# Editing an antibody Fv against a bacterial ASCH domain-containing protein

The surface this antibody Fv covers on its target, a bacterial ASCH domain-containing protein, is chemically mixed. Strands present phenylalanine and isoleucine side chains, helices carry glutamates and lysines, and loops add polar and charged groups. All structures and binding effects described here are computed predictions, not laboratory measurements.

Target: MPCNILLISIKPEYANKIFEEQTKQVELRRVRTRVKTGDIVIVYASSPKKTFLGFFEVNFVVEKKASKNGLKEFWEQVKDHAGIKRKDFYKYYEGASVAVGIFFINAKKFENPIELHRLKEKISYLRPPQSYRYLNETEYKTIMLLGGENSYIMANKQTTNINY

Starting design: VH: QVQLVQSGAEVKKPGASVKVSCKASGYLFLTDVIHWVRQAPGQGLEWMGRIKVDDGDTKYAPRLQDRVTMTRDTSTSTVYMELSSLRSEDTAVYYCARLLGKEHASRYWGQGTTVTVSS VL: DVVMTQSPLSLPVTLGQPASISCKSSQSVLTSNGDSLLNWFQQRPGQSPRRLIYEASDRDSGVPDRFSGSGSGTDFTLKISRVEAEDVGVYYCMQSLGGKATFGQGTRLEIK

In silico complex, binder last:
């Protein structure tokens, strides 16, 4: 029942493929994560954008050894959903030991995308990660509220009856 | 390998509705975004709309938004396009397609469904 | 609403000669990253459309290098450096900003 809430940093180019072009439905990583089905992932578009753009729900995770054959199989799974050219895919995995695909559903752009400097006015200690990190409840609620997503705050209160 | 298989040809009278199905084969249906494009005889391509399979979110061409409805059934891996209040100018071949994306997405078109509207 | 306008609408060309097709959008089709979401499709007689170019200038897999796309923002061009008999058909530009799509009217390329 309880889900993890993550913040992930994505280059603006690929973040736009999630929310503007709507042609990306898997996030590629070179390290294992502990994300699970149902986890919520907030997307921070890194420099120069520096903006919290929206969120998605994890559908499932694929993990492959980053061997020649493992990457070939993985490419066939992700090529239509990753928003990446074949050449850039293989370049990204040069020297990697593992290839991870976070397949997601229900991607939603915030009604009010949040610039980093404005969020820091509310949470001065907040730091976007180099790759990803877990969010605490205060960070999550603040981001979702400022983003205009009050309904998701209400849906997540089912493990407690406090915040309705 | 993804394939999109559409329902068969239909003949309709003006004022009726038509519902065309598009069945996807492939393991990633829930992550699909399916577009509908039509082409009247001797005419150009017209985008009708798209549906996101995961949440059912739709966007429609403004010219058709009052008459078109797109739905999906995740249990059968099928999307539907329904066009109501048919007119003779709706006579066309209707395609479903994975229209957008990098190198491969635009190559997944359904075989087309001919809809003929005659009085 | 974004309107895509192609010119010319009819393009007779001598075999082996170059051809050029213009596409103009009523609004910018740039993403916030500066990518132009402009596509070119070819429809040969009796066939389904096929994409030639995406993101204004990137050729799709298997597309001959005699096809090239250029332009940014609102003004785009498809060029065929040397027209071959198999190039006969209708060419469409299409913008895809915001996960939607709008086709141009088409340009019919013929061998004269």
């Amino acid at each position: 029942m309880p889900c993890n809430i993550l913040l992930i940093s994505i280059k603006p180019e690929y973040a736009n493929k999630i929310f503007e072009e709507q042609t990306k439905q898997v996030e590629l990583r070179r390290v294992r994560t502990r994300v699970k089905t149902g986890d919520i992932v907030i997307v921070y578009a890194s420099s120069p954008k520096k903006t919290f753009l929206g969120f998605f729900e994890v559908n499932f995770v694929v993990e492959k050894k980053a061997s020649k054959n493992g990457l070939k199989e993985f490419w066939e799974q992700v090529k239509d959903h990753a928003g990446i050219k074949r050449k850039d895919f293989y370049k990204y995995y040069e020297g990697a030991s593992v290839a991870v695909g976070i397949f997601f559903i229900n991607a939603k752009k915030f009604e009010n995308p949040i610039e980093l400097h404005r969020l820091k006015e509310k949470i001065s200690y907040l730091r976007p990660p180099q790759s990803y990190r877990y969010l605490n409840e205060t960070e999550y609620k603040t981001i979702m509220l400022l983003g205009g997503e009050n309904s998701y705050i209400m849906a997540n209160k089912q493990t407690t009856n406090i915040n309705y | 390998q993804v394939q999109l298989v559409q329902s068969g040809a239909e003949v309709k009278k003006p004022g009726a509705s038509v519902k065309v199905s598009c069945k996807a084969s492939g393991y990633l249906f829930l992550t699909d975004v399916i577009h509908w494009v039509r082409q009247a005889p001797g005419q150009g391509l017209e985008w009708m709309g798209r549906i996101k399979v995961d949440d059912g979110d739709t966007k429609y061409a403004p010219r058709l938004q009052d008459r078109v409805t797109m739905t999906r059934d995740t249990s059968t891996s099928t999307v539907y396009m329904e066009l109501s209040s048919l007119r003779s100018e709706d006579t066309a071949v209707y395609y479903c397609a994975r229209l957008l994306g990098k190198e491969h997405a635009s190559r997944y078109w359904g075989q087309g469904t001919t809809v003929t509207v005659s009085s | 609403d974004v309107v895509m306008t192609q010119s010319p609408l009819s393009l007779p060309v001598t075999l082996g000669q170059p051809a050029s097709i213009s596409c103009k959008s009523s609004q910018s089709v740039l993403t916030s990253n500066g990518d132009s979401l402009l596509n070119w499709f070819q429809q040969r007689p009796g066939q389904s459309p096929r994409r030639l170019i995406y993101e204004a200038s990137d050729r799709d897999s298997g597309v001959p290098d005699r096809f090239s796309g250029s332009g940014s923002g609102t003004d785009f061009t498809l060029k065929i450096s040397r027209v071959e008999a198999e190039d006969v058909g209708v060419y469409y530009c299409m913008q895809s900003l915001g996960g939607k799509a709008t086709f141009g009217q088409g340009t019919r390329l013929e061998i004269k």

Binder residues carry H: for the heavy chain or L: for the light chain, and residues without a prefix belong to the target. Numbering runs sequentially along each chain and follows no antibody scheme.

In the starting model, H:L28 lies against F60, H81 and F103, while H:L30 and H:D54 meet I105. H:R98 forms a salt bridge with D80. The light chain covers the stretch from P12 to E21 and also reaches K85. Each mutant is built on, and compared with, the working design, meaning the best design so far.

## Mutant 1: H:T31→L

What H:T31→L does to predicted binding is strengthen it greatly. In CDR-H1, threonine rests against Q25 alone. Leucine keeps that contact and also reaches H81 and F103, the rings that H:L28 touches in the starting model. The longer, nonpolar side chain probably fills space that threonine leaves open and buries more of this aromatic patch. The edit is carried forward into the working design.

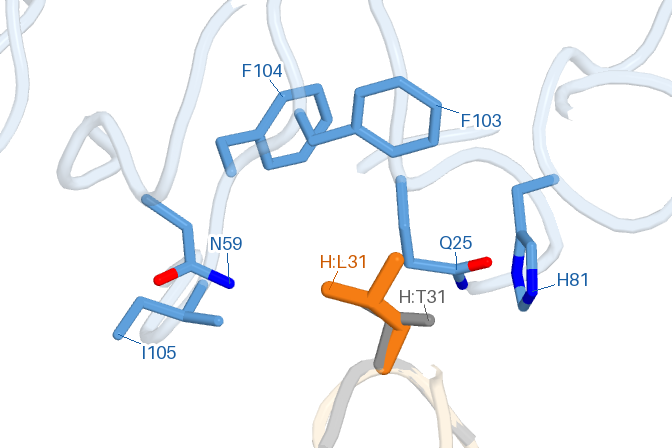
H:T31→L with the old side chain in gray, the new one in orange, and target residues including Q25, H81 and F103 in blue. Dashes in these pictures mark polar contacts in a single prediction; the text follows the consensus of the predictions, so the two can differ.

## Mutant 2: L:N33→D

Carrying L:N33→D, the binder is predicted to underperform the working design by a wide margin. The CDR-L1 asparagine hydrogen-bonds to the P12 backbone and sits against P12 and E13. Aspartate trades these for a salt bridge with K17. In CDR-H3, H:L100 loses T23, and H:H104 loses W75 and R86.

Aspartate lacks the amide's hydrogen-bond donor and brings a negative charge near E13, which may shift the whole pose. The new salt bridge apparently cannot make up for that, and the edit is dropped.

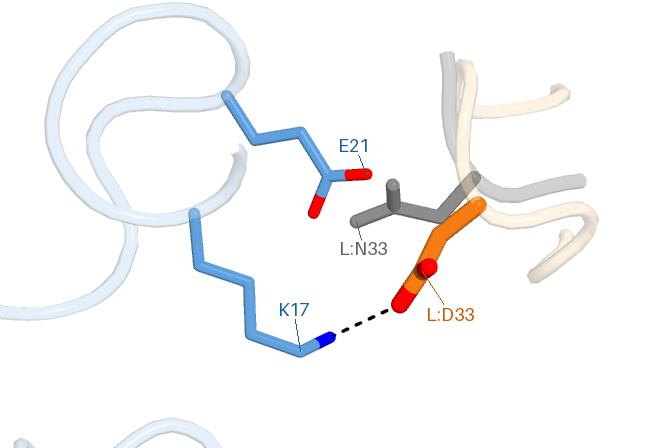
L:N33→D near target K17 and E21, with the old binder laid onto the new pose.

## Mutant 3: H:L100→K + L:N33→D

The computed effect of H:L100→K + L:N33→D on binding is strongly unfavorable. In the working design, H:L100 of CDR-H3 leans on T23 and L:N33 holds P12 and E13. The mutant cannot be placed reliably on the target, so its contacts are unknown. Since the aspartate is already costly alone, the lysine's own effect is unclear, beyond failing to rescue it. Neither edit is kept.

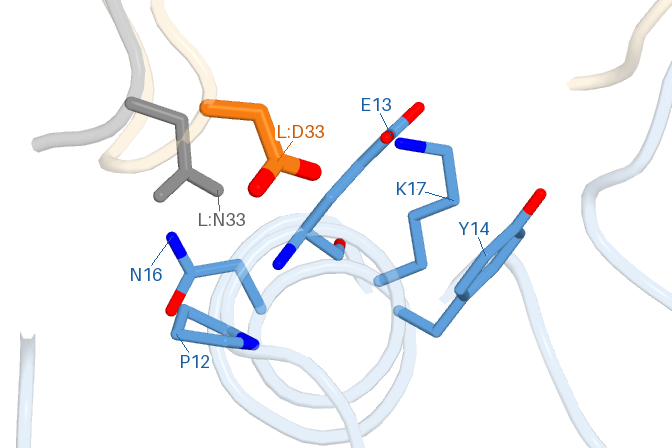
L:N33→D near target P12, E13, N16 and K17, with the mutant laid onto the earlier design's pose.

## Mutant 4: H:D54→G

H:D54→G sharply weakens modelled binding. This CDR-H2 aspartate lies against I105 and hydrogen-bonds to the N106 backbone. Glycine only grazes I105, and H:L30 loses its hold on that residue too. New hydrogen bonds from H:K52 to Q22 and from L:S32 to E20 do not compensate. The aspartate likely pins this edge of the interface, and glycine may also loosen the loop. H:D54 stays.

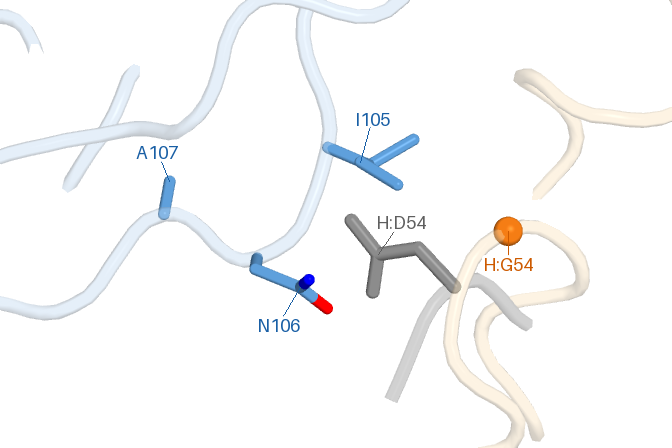
H:D54→G beside target I105, N106 and A107.

## Mutant 5: H:L30→F + H:L31→I

With H:L30→F + H:L31→I, the binder falls far short of the working design in predicted binding. The phenylalanine settles on F60, giving up the I105 contact that H:L30 makes. Isoleucine touches the same Q25, H81 and F103 as H:L31. The cost could come from leaving I105, or from a poorer fit of isoleucine, which branches closer to the backbone. The two CDR-H1 edits cannot be separated here, and both leucines remain.

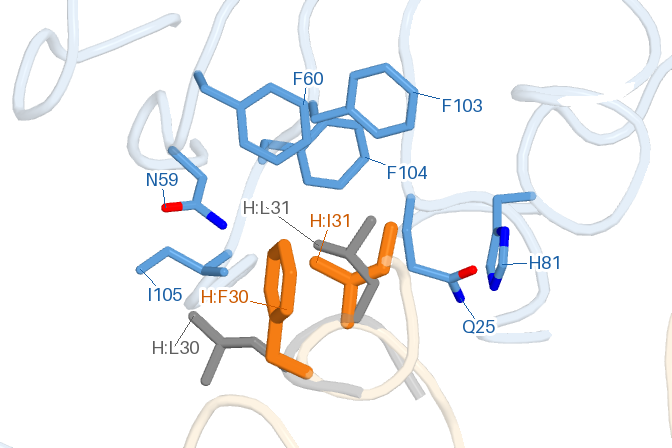
H:L30→F + H:L31→I among target Q25, F60, H81, F103 and I105.

## Mutant 6: H:L31→V

For H:L31→V, the predicted effect on binding is highly unfavorable. Leucine spans Q25, H81 and F103, whereas the valine mutant yields no dependable model of the complex. Valine is nonpolar but shaped much like the original threonine. This suggests that hydrophobicity is not enough at this position, and that the side chain also needs leucine's reach. The working design is unchanged.

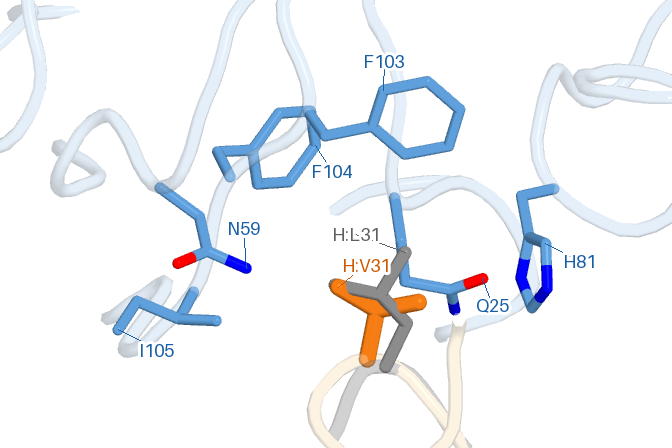
H:L31→V with target Q25, H81, F103 and their neighbors.

## Mutant 7: L:G98→K

What L:G98→K does to computed binding is leave it about as it is. Glycine at this CDR-L3 position only brushes E20, and so does lysine. No salt bridge appears despite the opposite charges, perhaps because the lysine stays mostly in solvent. The edit is not carried forward.

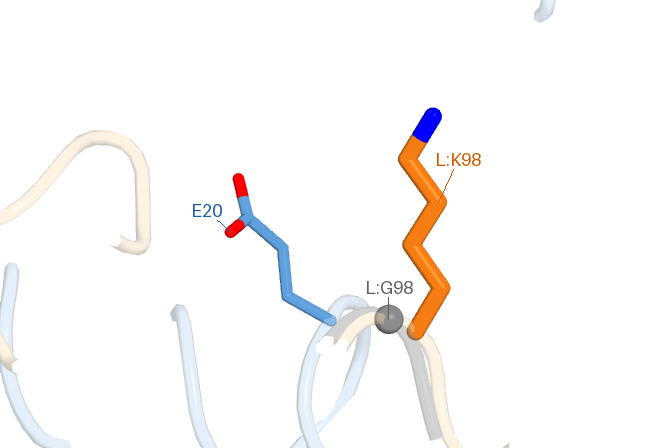
L:G98→K beside target E20.

## Mutant 8: L:N33→R

The binder carrying L:N33→R is expected to bind far less well than the working design. Arginine still lies against E13, but the contact with P12 and the hydrogen bond to its backbone are gone. Aspartate loses the same bond while carrying the opposite charge. Together these mutants suggest that the site depends on a short, neutral amide placed to meet the target's backbone. L:N33 stays.

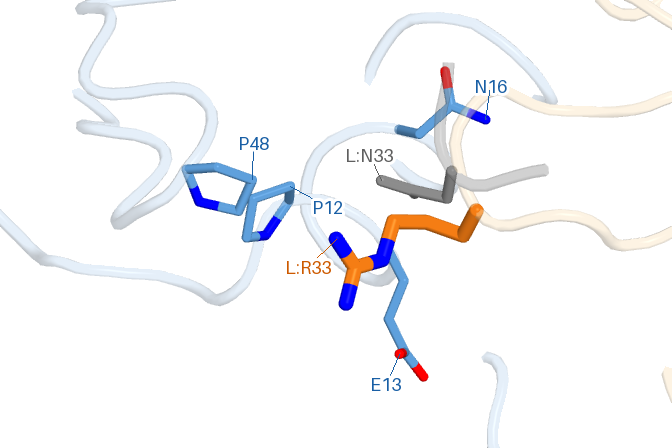
L:N33→R with target P12, E13, N16 and P48.

## Mutant 9: H:L30→Q

The modelled effect of H:L30→Q on binding is unfavorable. Leucine sits against I105, while glutamine only skims N59, F60 and I105. Farther away, H:L100 loses T23, H:H104 loses R86, and L:S32 loses its hydrogen bond to N16. A polar amide is probably a poor partner for the hydrocarbon side chain of I105, so this looks like a loss of hydrophobic packing. The edit is dropped.

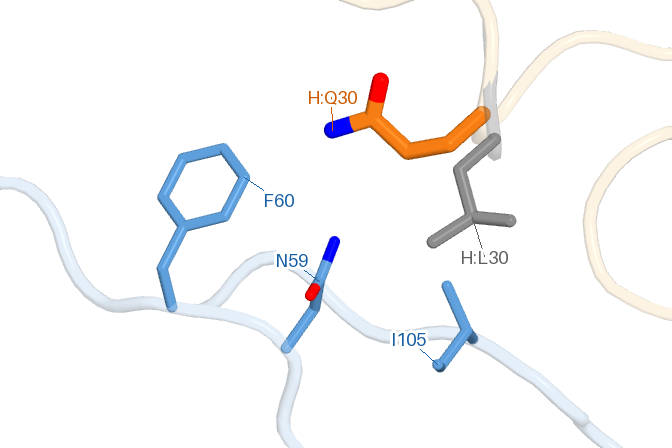
H:L30→Q near target N59, F60 and I105.

## Mutant 10: L:S32→E + L:G99→R

L:S32→E + L:G99→R greatly weakens predicted binding. Before the edits, L:S32 in CDR-L1 hydrogen-bonds to N16, and L:G99 in CDR-L3 makes a backbone-to-backbone hydrogen bond with E20. Afterward, the binder's placement is too uncertain to read contacts from. Glutamate may be repelled by E20 and E21, or arginine may crowd a close backbone approach, but neither edit is tested alone. Both are set aside.

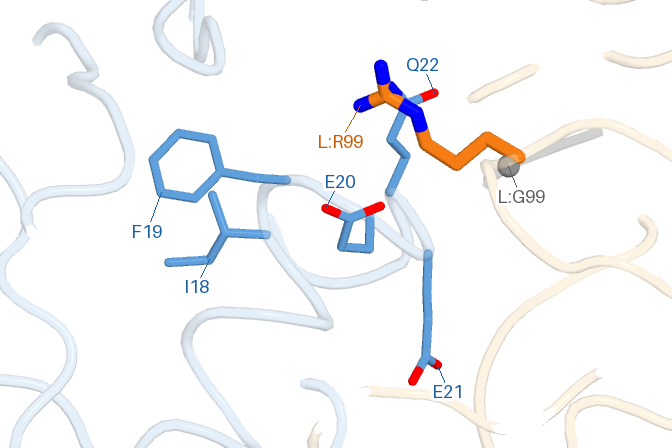
L:G99→R near target F19, E20, E21 and Q22, with the mutant laid onto the earlier design's pose.

## Mutant 11: H:D55→L

Carrying H:D55→L, the binder underperforms the working design in computed binding. The CDR-H2 aspartate hardly reaches N106, whereas leucine makes a fuller contact with it, and L:S32 gains hydrogen bonding to E20. These added contacts do not explain the decline. One possibility is that aspartate better supports the shape of its own loop. H:D55 is retained.

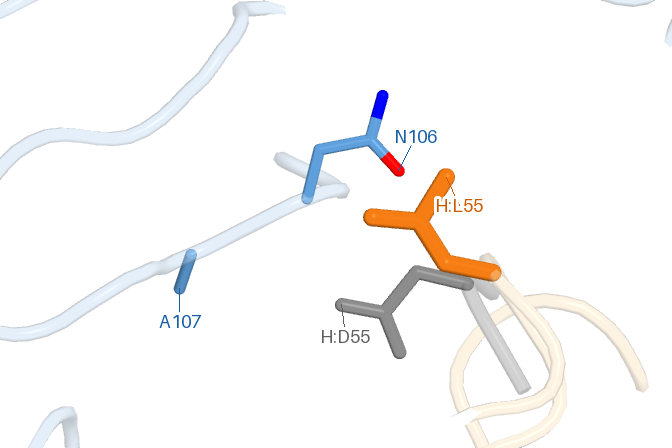
H:D55→L beside target N106 and A107.

## Mutant 12: H:H104→G + L:T31→V

For H:H104→G + L:T31→V, the predicted effect on binding is favorable. The CDR-H3 histidine rests against W75 and R86, while glycine has only glancing contact with W75, K79 and D80. In CDR-L1, threonine brushes E21, and valine is similarly peripheral to N16 and E21.

Elsewhere, H:K52 comes to lie against Q22, L:S32 loses its hydrogen bond to N16, and L:D35 and L:E55 no longer sit close to the like-charged E21. A small repositioning that eases this repulsion could account for the gain, though neither edit can be credited separately. Both enter the working design.

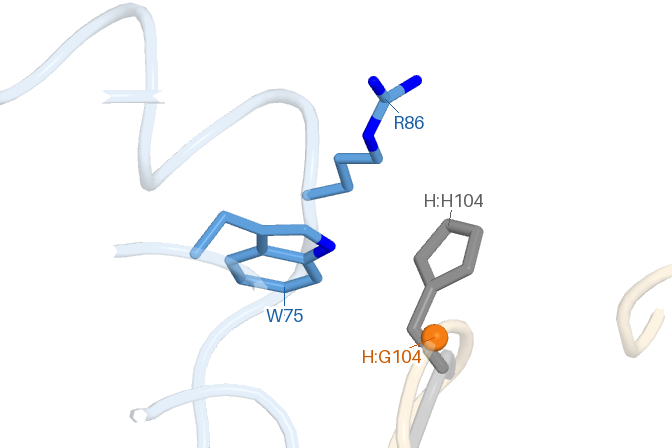
H:H104→G with target W75 and R86.

## Mutant 13: H:E103→W

What H:E103→W does to modelled binding is weaken it severely. The CDR-H3 glutamate makes only faint contact with W75, I84, K85 and R86, and the tryptophan mutant has no trustworthy bound arrangement. The large ring may not fit, or the negative charge may matter near K85 and R86 even without a salt bridge. The contacts cannot settle which. H:E103 stays.

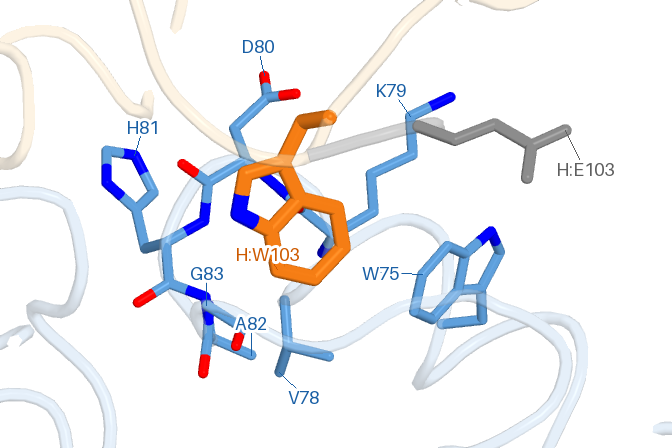
H:E103→W near target W75 and the stretch from V78 to G83, with the mutant laid onto the earlier design's pose.

## Mutant 14: H:L31→K

With H:L31→K, the binder is predicted to trail the working design by a long way. Leucine contacts Q25, H81 and F103, but the lysine mutant cannot be positioned with any certainty. Lysine has ample length, yet burying its charged tip against this largely uncharged patch would probably be costly. Taken with threonine and valine, it suggests a need for both reach and nonpolar character. The leucine is kept.

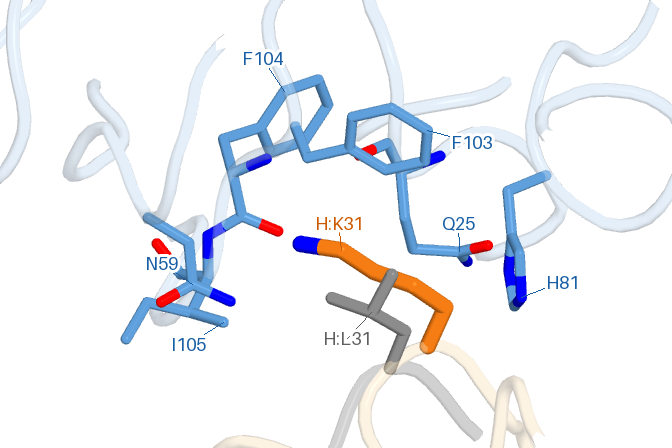
H:L31→K near target Q25, H81 and F103, with the mutant laid onto the earlier design's pose.

## Mutant 15: H:K102→G

The computed effect of H:K102→G on binding is favorable. The CDR-H3 lysine lies against K17, G83 and I84, which puts its positive charge close to that of K17. Glycine makes no lasting contact with the target.

With the lysine gone, L:E55 regains the salt bridge to K17 seen in the starting model, and L:D58 settles against K85. Backbone hydrogen bonds from H:S106 to D80 and from L:G99 to E20 are lost. Relieving the repulsion and freeing K17 for an acidic partner plausibly outweighs those losses. The edit is carried forward.

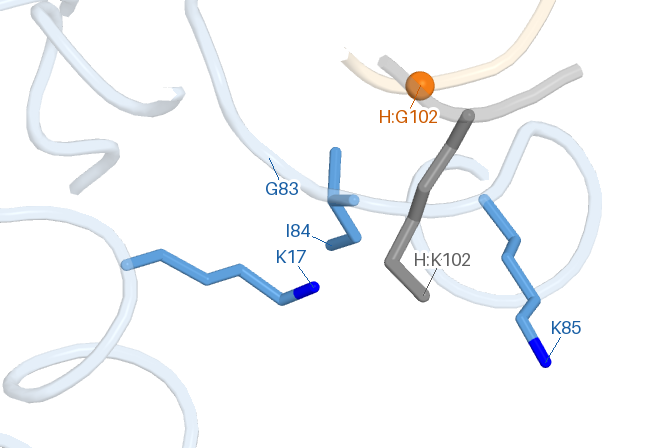
H:K102→G with target K17, G83, I84 and K85.

## Final design: H:T31→L + H:K102→G + H:H104→G + L:T31→V

Mutant 15 is the best design of the series. It is predicted to bind far better than the starting design, and its interface is modelled with confidence.

Final design: VH: QVQLVQSGAEVKKPGASVKVSCKASGYLFLLDVIHWVRQAPGQGLEWMGRIKVDDGDTKYAPRLQDRVTMTRDTSTSTVYMELSSLRSEDTAVYYCARLLGGEGASRYWGQGTTVTVSS VL: DVVMTQSPLSLPVTLGQPASISCKSSQSVLVSNGDSLLNWFQQRPGQSPRRLIYEASDRDSGVPDRFSGSGSGTDFTLKISRVEAEDVGVYYCMQSLGGKATFGQGTRLEIK

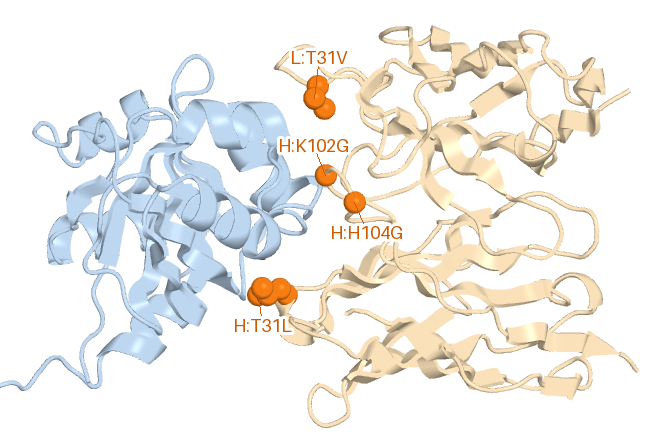
The whole final complex, with the target in pale blue, the binder in pale orange, and side chains that differ from the start as orange spheres.

## What this target wants from a binder

The predictions favor a nonpolar CDR-H1 over the target's strands: H:L28 on F60, H:L30 on I105, and H:L31 across Q25, H81 and F103. Leucine is the best residue tried at both H:30 and H:31, and at H:31 it gives the largest predicted gain.

Around that patch, the models favor well-placed polar side chains. H:D54 bonds to the N106 backbone and H:R50 to Q22. Asparagine at L:33, against E13, does much better than either charged replacement, although its bond to P12 is absent from the final model.

Charges are best paired with their opposites. H:R98 and H:R107 form salt bridges with D80, L:E55 with K17 and K85, and L:D58 with K85, though H:R107 remains near the like-charged K79. In CDR-H3, glycine is preferred to lysine at H:102, and glycine at H:104 is favored in combination with L:V31.

The predictions argue against short or charged residues at H:31, glutamine at H:30, glycine at H:54, leucine at H:55, tryptophan at H:103, and a positive charge beside K17. An extra contact or salt bridge does not by itself improve predicted binding on this surface, and removing a badly matched side chain can be worth more than the contacts it makes.